# Fitting a nanobody to the helical face of a HEPN domain

A helical surface that mixes charged and nonpolar side chains poses a problem of exchange. A binder that covers the nonpolar patches also displaces water from the charged groups beside them, and must offer suitable partners in return. Here the surface belongs to a HEPN domain-containing protein from Pseudomonadota, and the binder is a nanobody. All structures and binding effects described here are computed predictions, not laboratory measurements.

Target sequence: MNVDDLMTKAAQAAESARALLTRGDADGACNRAYYAMFDAARAALRAAGHDVGKTHRGLLNAFNDLLVKDGPMPKETGRLLKHAEAFRYVADYSDNAVDLADARNMVEQAESFVMTVRSILERLAPDSDHAPDMGQR

Starting nanobody: DVQLVESGGGLVQAGGSLRLSCAASGFTFSEYDMYWGRQAPGKGREWVSGITKSGIVAAYASSVKGRFTISRDNAKNTLYLQMNNLKPEDTALYYCARQNGYTFRSSTWGQGTQVTVSS

This is the structural model for those sequences.
């Protein structure tokens, strides 16, 4: 799956998360928000020429070490990805249903993450192509 | 057809403020995420700030966080950028952009408005 496909998948997952939140499905919204962020992180690593780990922990570590620490991604994106992983474990293991406020926060974080990664990848992509603007009609 | 028209640029002293506007037409503004970018002379394009279609969630480049505020008024089809505590390194052509679809390579951009910050 190439960078465009991963970003498309991430954006669609974030949109689905918002729709599920609107219907009051807090658990579904968090699940979609979680995968949206990890698919966008996978796209970012691939766009930067890195092989991605097979686990979400490995993906999180690679994103922070390679794209945040000395790379183009804001520190906030690393924090959001870490929070998403931690929240998934709590939600999967909890006796309580995910409340709607927590689901809303997760959806907003996914929307921010996907938008930011997409915007930064657009900035990175023009330097990989010496041809003029490819948005010509 | 899609049009994005930026305004509000100008010459300002360091420490000053400007408010940029982007008037959108030819599409349903409220259905699209929007962002501001800038291009300094002799440099590549830089993402500055983005905002979701609902206006609920915004994000900022580290270089402008805490100084710039993005907002939108979906009833007026207008995107804004409030720029405070301006620095000479903020000097650039500022443009608004609509994110088209889900791919990161498909954005529509305006012509831009010049911001020049004198020290």
């Amino acid at each position: 799956m190439n960078v465009d496909d991963l970003m498309t998948k991430a954006a669609q997952a974030a949109e689905s998360a918002r729709a599920l939140l609107t219907r009051g499905d807090a658990d579904g919204a968090c699940n979609r928000a979680y995968y949206a962020m990890f698919d966008a992180a996978r796209a970012a690593l691939r766009a930067a020429g890195h092989d991605v780990g097979k686990t979400h922990r490995g993906l999180l570590n690679a994103f922070n070490d390679l794209l945040v620490k000395d790379g183009p991604m804001p520190k906030e994106t690393g924090r959001l990805l870490k929070h998403a992983e931690a929240f998934r474990y709590v939600a999967d293991y909890s006796d309580n249903a995910v409340d709607l406020a927590d689901a809303r926060n997760m959806v907003e974080q996914a929307e921010s993450f996907v938008m930011t990664v997409r915007s930064i990848l657009e900035r990175l992509a023009p330097d990989s192509d010496h041809a003029p603007d490819m948005g010509q009609r | 057809d899609v049009q994005l028209v930026e305004s509000g640029g100008g010459l300002v002293q360091a420490g000053g403020s400007l408010r940029l506007s982007c008037a959108a037409s030819g599409f349903t503004f409220s259905e699209y995420d929007m962002y501001w970018g800038r291009q300094a002379p002799g440099k590549g394009r830089e993402w500055v700030s983005g905002i979701t279609k609902s206006g609920i969630v915004a994000a900022y480049a580290s270089s402008v966080k805490g100084r710039f505020t993005i907002s939108r008024d979906n009833a007026k089809n207008t995107l804004y950028l409030q720029m405070n505590n301006l620095k000479p390194e903020d000097t650039a052509l500022y443009y608004c952009a609509r994110q088209n679809g889900y791919t990161f390579r498909s954005s529509t951009w305006g012509q831009g408005t010049q911001v020049t910050v004198s020290s």

Numbering runs sequentially along each chain, without an antibody scheme. Each round mutates the incumbent, the best design so far, and compares the variant with it.

## Round 1: A58M and Y102T

In the binder's CDR2, Ala58 grazes target Ser112 and Met115. In CDR3, Tyr102 lies against target Thr8, Ala11, Gln12 and Glu15, hydrogen bonding to the last. The pair is expected to reduce affinity and is dropped. No reliable binding geometry emerges. Threonine is probably too short to replace the ring, although either mutation could contribute.

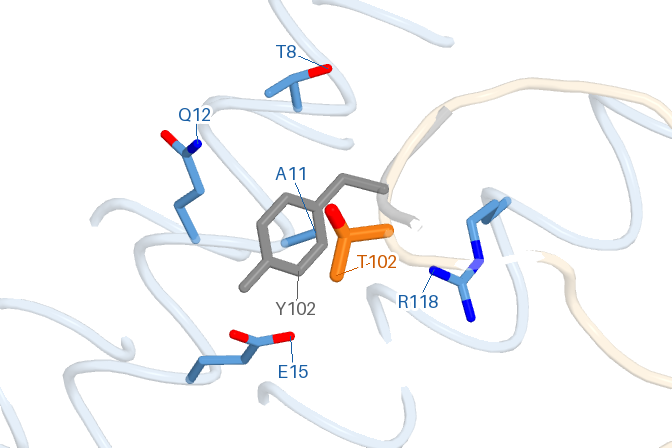
Y102T is shown with the old side chain gray, the new one orange, and target Thr8, Ala11, Gln12, Glu15 and Arg118 blue. Throughout, dashed lines are the polar contacts of just the one model drawn; some don't hold up in repeat predictions, and the text doesn't count them.

## Round 2: G101D and R105H

The backbone of binder Gly101 hydrogen bonds to target Arg118, while its CDR3 neighbor Arg105 forms a salt bridge with target Asp4. These mutations are expected to reduce affinity, so the starting design stays. The variant cannot be placed with confidence, but a shorter, mostly neutral histidine would plausibly give up the salt bridge.

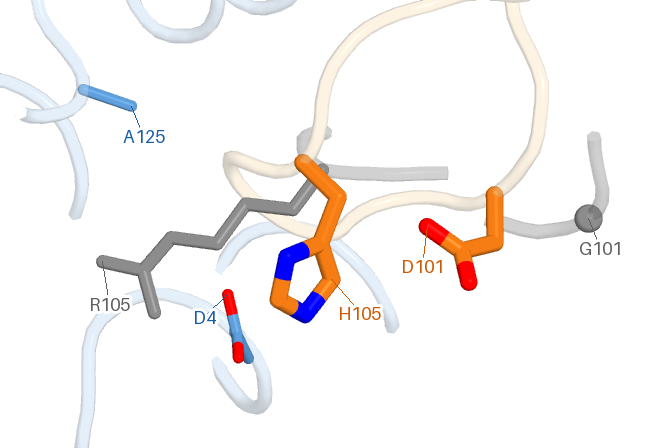
R105H and G101D appear with target Asp4 and Ala125.

## Round 3: T103S and R105F

Binder Thr103 bonds through its backbone to target Arg118, and binder Arg105 pairs with target Asp4. Reduced affinity is expected, and neither mutation is kept. The modelled arrangement is uncertain. Phenylalanine cannot form an ion pair, which suggests the same loss as before, though serine may share the blame.

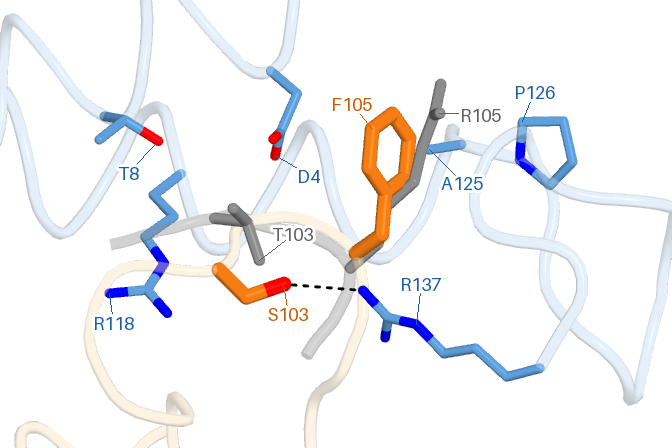
R105F and T103S are drawn with target residues including Asp4, Thr8 and Arg118.

## Round 4: Y35E and Q99E

Tyr35 in CDR1 hydrogen bonds to target Glu122; Gln99 in CDR3 bonds to target Arg118 and Ser119 and rests against the arginine. Introducing glutamate at both positions is expected to reduce affinity, and the incumbent stands. With no dependable structure, repulsion between binder Glu35 and target Glu122 is only a plausible explanation.

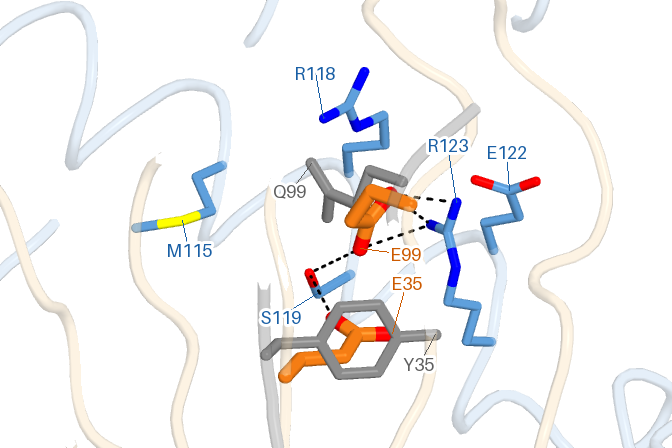
Q99E and Y35E are shown with target Met115, Arg118, Ser119, Glu122 and Arg123.

## Round 5: G50Y and T103D

Gly50 in CDR2 just reaches target Met115, and binder Thr103 makes its backbone bond to target Arg118. The combination is expected to reduce affinity and is discarded. Its contacts are unresolved. Tyrosine may be too large for the glycine's space, or aspartate may sit badly near target Asp4.

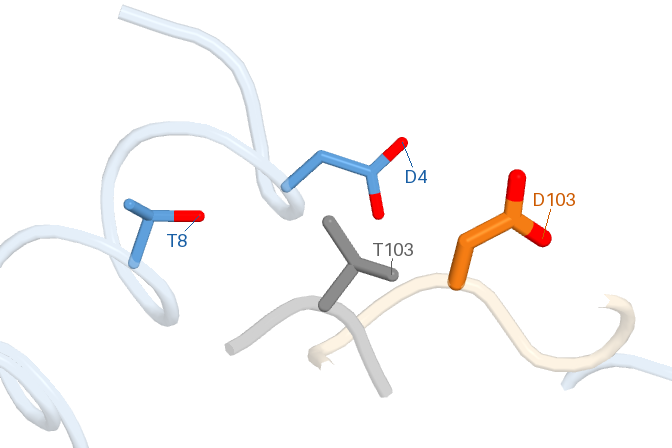
T103D, laid onto the earlier design's pose, appears with target Asp4 and Thr8.

## Round 6: I51T

Ile51 in CDR2 has only marginal contact with target Met115. Threonine here is expected to reduce affinity, so isoleucine remains. No trustworthy complex results, and the original contact does not explain the loss. Isoleucine may instead support the loop from within the nanobody.

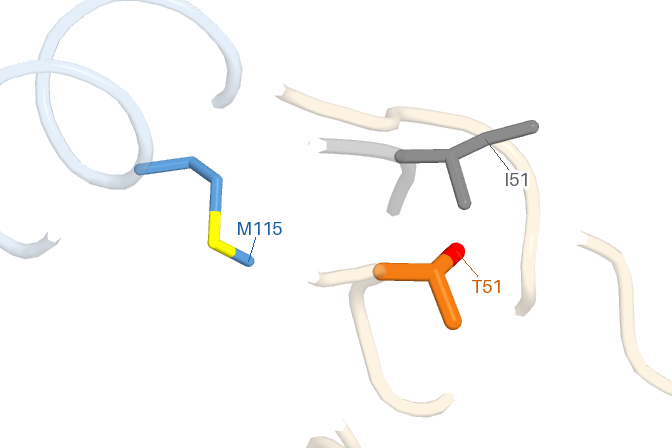
I51T is shown with target Met115.

## Round 7: T52S

Thr52 in CDR2 rests against target Met115. The change to serine is expected to reduce affinity and is not retained. The binding mode is uncertain, but serine keeps the hydroxyl and lacks the methyl group, suggesting that the methyl aids packing or restrains the loop.

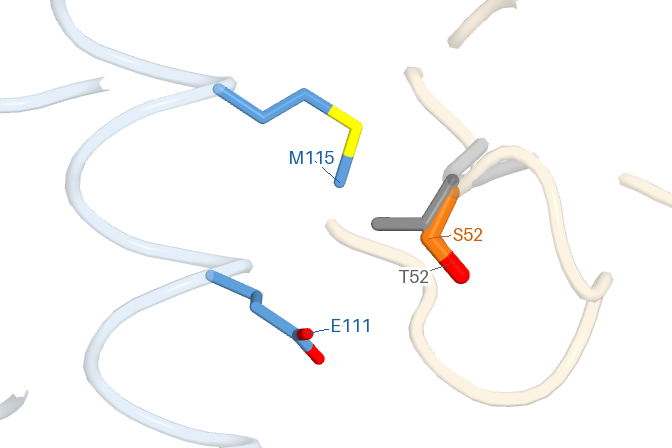
T52S appears with target Glu111 and Met115.

## Round 8: F104V and S106G

Phe104 in CDR3 spreads over target Val3, Asp4, Leu121, Glu122 and Ala125, while binder Ser106 brushes target Arg118. Together the mutations are expected to enhance affinity, and the variant becomes the incumbent.

Val104 nestles against target Val3, Met7 and Leu121, and its backbone hydrogen bonds to target Asp4. Gly106 only skims target Arg118 and Glu122, and binder Trp109 gains contact with target Pro132. The compact valine probably fits the nonpolar patch while letting the backbone approach, although glycine's flexibility may also help.

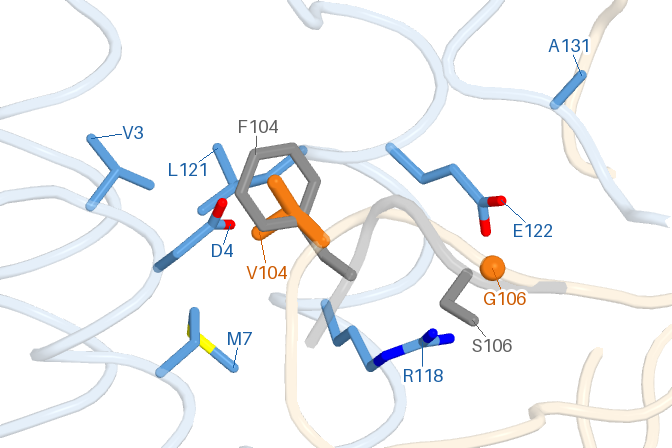
F104V and S106G are drawn with target residues including Val3, Asp4, Met7, Arg118 and Leu121.

## Round 9: N100E

In the incumbent, Asn100 of CDR3 makes only glancing contact with target Arg118. Affinity is expected to stay about the same, and the mutation is not adopted. Glu100 finds no steady partner, and binder Gln99 loses its hydrogen bond to target Ser119, which suggests that this bond contributes little.

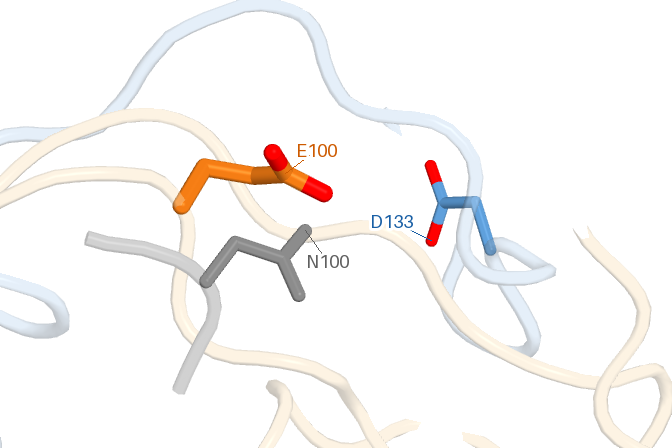
N100E is shown with target Asp133.

## Round 10: D33L and V104W

Asp33 in CDR1 lightly touches target Met115; binder Val104 occupies the patch of target Val3, Met7 and Leu121. This pair is expected to reduce affinity greatly and is rejected. No credible placement is found. Tryptophan may overfill the space that valine fits, but the effect of Leu33 cannot be separated.

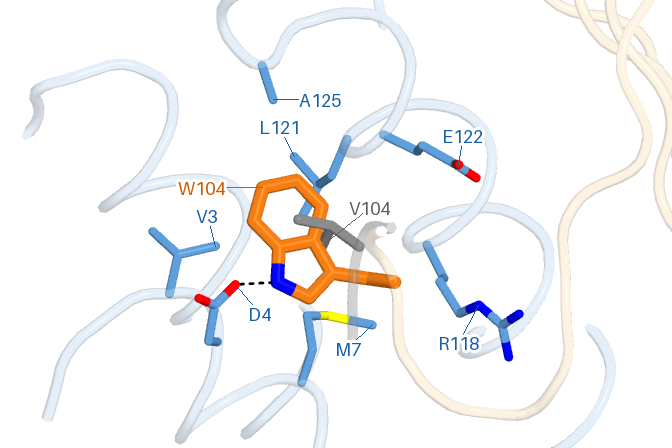
V104W appears with target residues including Val3, Asp4, Met7 and Leu121.

## Round 11: Q99E and T108N

Binder Gln99 hydrogen bonds to target Arg118 and Ser119, and Thr108 in CDR3 grazes target Gly135. A reduction in affinity is expected, leaving the incumbent in place. The geometry is unresolved. Both variants carrying Q99E fare poorly, hinting that a neutral amide suits this spot despite the nearby arginine, but neither tests it alone.

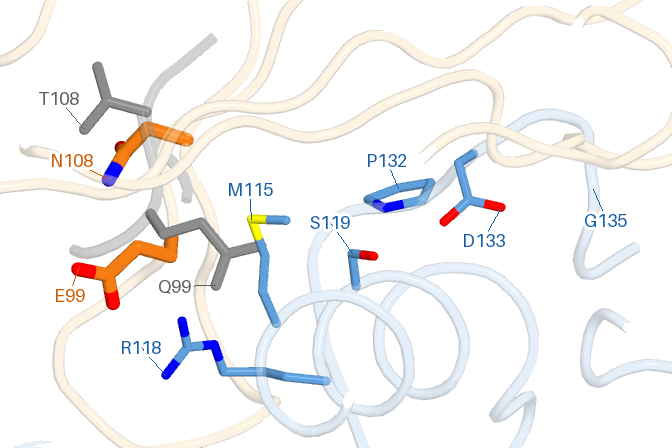
Q99E and T108N are shown with target residues including Arg118, Ser119 and Gly135.

## Round 12: Y102T and T108M

Binder Tyr102 covers the target helix from Thr8 to Glu15, whereas binder Thr108 scarcely meets target Gly135. The mutations are expected to reduce affinity and are set aside. Again there is no reliable complex. The parallel with round 1 points toward loss of the ring, without isolating it.

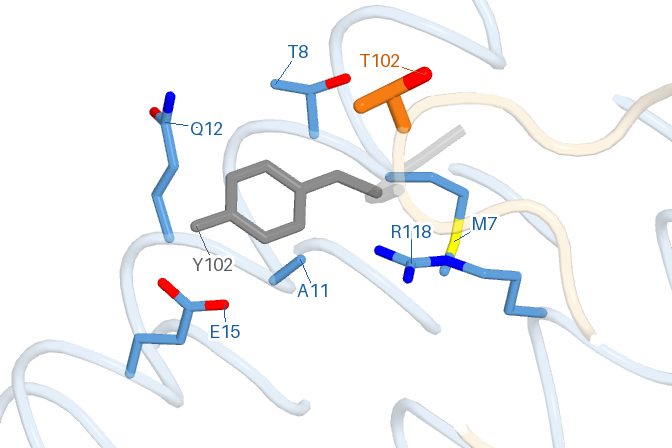
Y102T is drawn with target residues including Thr8, Ala11, Gln12 and Glu15.

## Round 13: I56L and V57T

In CDR2, Ile56 brushes target Glu108, and Val57 sits against target Glu108 and Ser112. The pair is expected to enhance affinity greatly, and both mutations are carried forward.

Leu56 now leans on target Arg18. Thr57 hydrogen bonds to target Arg18 and Glu111 while packing against Glu108, Glu111 and Ser112. Binder Gln99 loses its bond to target Ser119. Threonine has nearly the shape of valine, so it probably satisfies polar neighbors without sacrificing fit, though leucine may share the credit.

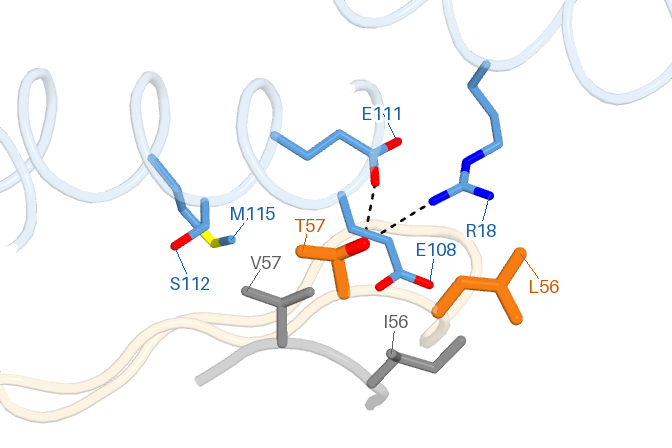
V57T and I56L appear with target Arg18, Glu108, Glu111, Ser112 and Met115.

## Round 14: Y102I

Binder Tyr102 lies along target Thr8, Ala11 and Gln12 and hydrogen bonds to Glu15. Isoleucine is expected to reduce affinity sharply, so tyrosine stays. Ile102 keeps only a faint contact with target Thr8, and the backbone bonds from binder Thr103 to target Arg118 and from binder Val104 to target Asp4 disappear. The ring thus seems to position the adjoining loop, a job that hydrophobicity alone does not do.

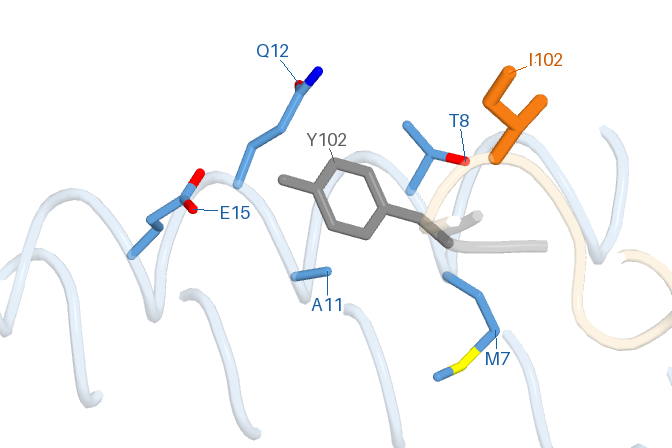
Y102I is shown with target Met7, Thr8, Ala11, Gln12 and Glu15.

## Round 15: T52G and V104F

Binder Thr52 now rests on target Glu111, while binder Val104 contacts target Val3, Met7 and Leu121 and bonds to Asp4. A large reduction in affinity is expected, and the incumbent holds. Although the contacts cannot be established, both mutations are suspect: trimming Thr52 is unfavorable in round 7, and phenylalanine undoes part of round 8.

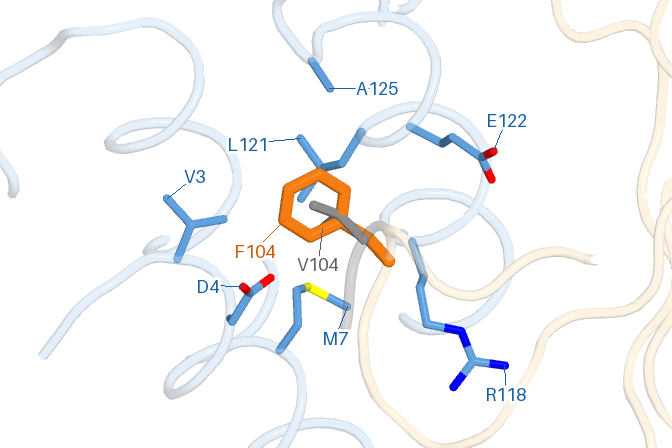
V104F is drawn with target residues including Val3, Asp4, Met7 and Leu121.

## Round 16: Y35H

Tyr35 in CDR1 hydrogen bonds to target Glu122. Histidine is expected to enhance affinity, and this variant takes over as incumbent.

His35 packs against target Met115 instead, and the nanobody shifts on the target. Binder Asp33 also settles against Met115, while framework Trp47 gains packing with target Thr116 and a hydrogen bond to Ser119. The smaller ring probably permits a closer seating that outweighs the lost bond.

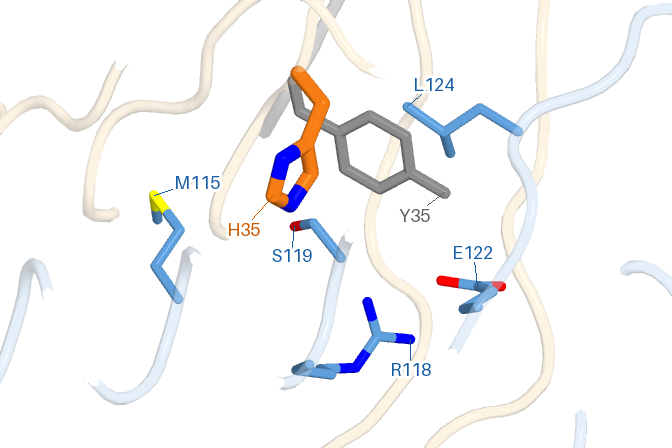
Y35H appears with target Met115, Arg118, Ser119, Glu122 and Leu124.

## Round 17: Y102H

Binder Tyr102 still spans target Thr8, Ala11, Gln12 and Glu15. Little change in affinity is expected, and tyrosine is retained. His102 keeps the packing against target Thr8 and Ala11 and the hydrogen bond to Glu15. Binder Ser107 gains a bond to target Arg118, while binder Val104 loses touch with target Val3. A flat ring with a hydrogen-bonding group appears to be what this position needs.

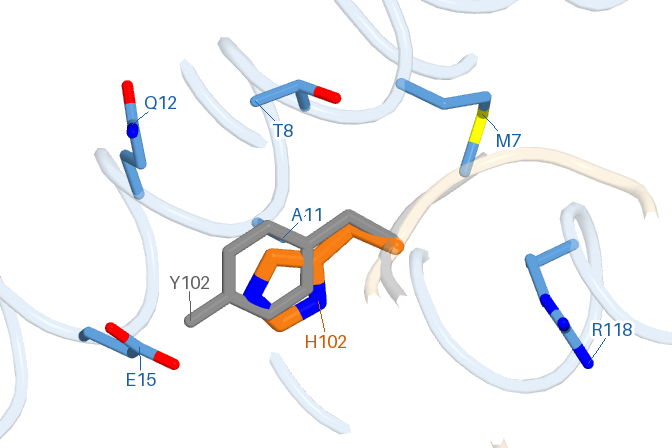
Y102H is shown with target residues including Thr8, Ala11, Gln12 and Glu15.

## Round 18: G101D

Binder Gly101 now only skims target Arg118. Aspartate is expected to leave affinity essentially unchanged and is not adopted. Asp101 likewise grazes the arginine, forming no salt bridge. Again binder Ser107 gains a bond to target Arg118, and binder Val104 loses contact with target Val3. This tolerance suggests that R105H drives the loss in round 2, although the surrounding design differs.

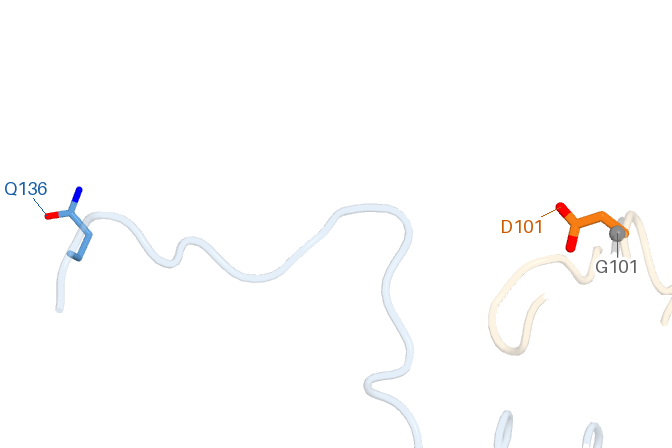
G101D is drawn with target Gln136.

## What this target wants from a binder

The best design overall is the round 16 variant, carrying Y35H, I56L, V57T, F104V and S106G. Together these mutations are expected to enhance affinity greatly over the start, and the interface is modelled with confidence.

Final nanobody: DVQLVESGGGLVQAGGSLRLSCAASGFTFSEYDMHWGRQAPGKGREWVSGITKSGLTAAYASSVKGRFTISRDNAKNTLYLQMNNLKPEDTALYYCARQNGYTVRGSTWGQGTQVTVSS

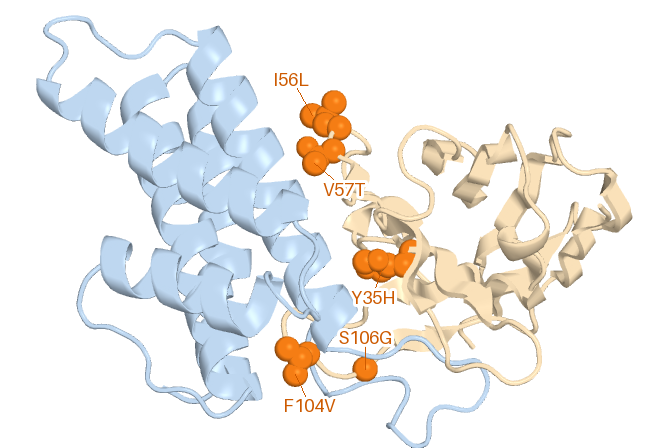
The whole final complex shows the target in pale blue and the binder in pale orange, with side chains that differ from the start as orange spheres.

In CDR3, the predictions favor a polar aromatic residue at 102, tyrosine or histidine, that covers target Thr8 and Ala11 and bonds to Glu15. They favor a compact nonpolar residue at 104 against target Val3 and Leu121, in the company of binder Gly106. The backbone at binder positions 103 and 104 engages target Arg118 and Asp4, and binder Ser107 bonds to target Glu122.

In CDR2, the preferred combination is Leu56 with Thr57, offering packing and a hydroxyl to target Arg18 and Glu111, with binder Ile51 and Thr52 preserved. In CDR1, histidine at 35 is favored against target Met115, alongside framework Trp47 on target Thr116 and Ser119. Binder Lys53 and Lys65 form modelled salt bridges with target Glu15 and Glu76, respectively, though no round tests them.

The predictions disfavor replacing the ring at 102 with a small branched side chain, or trimming positions 51 and 52. Less certainly, because the evidence comes from paired mutations, they disfavor large rings at 104, removal of binder Arg105, and acids at 35, 99 or 103. Acids at 100 and 101 are tolerated but bring no predicted gain, so a nearby target arginine is not by itself a reason to add negative charge.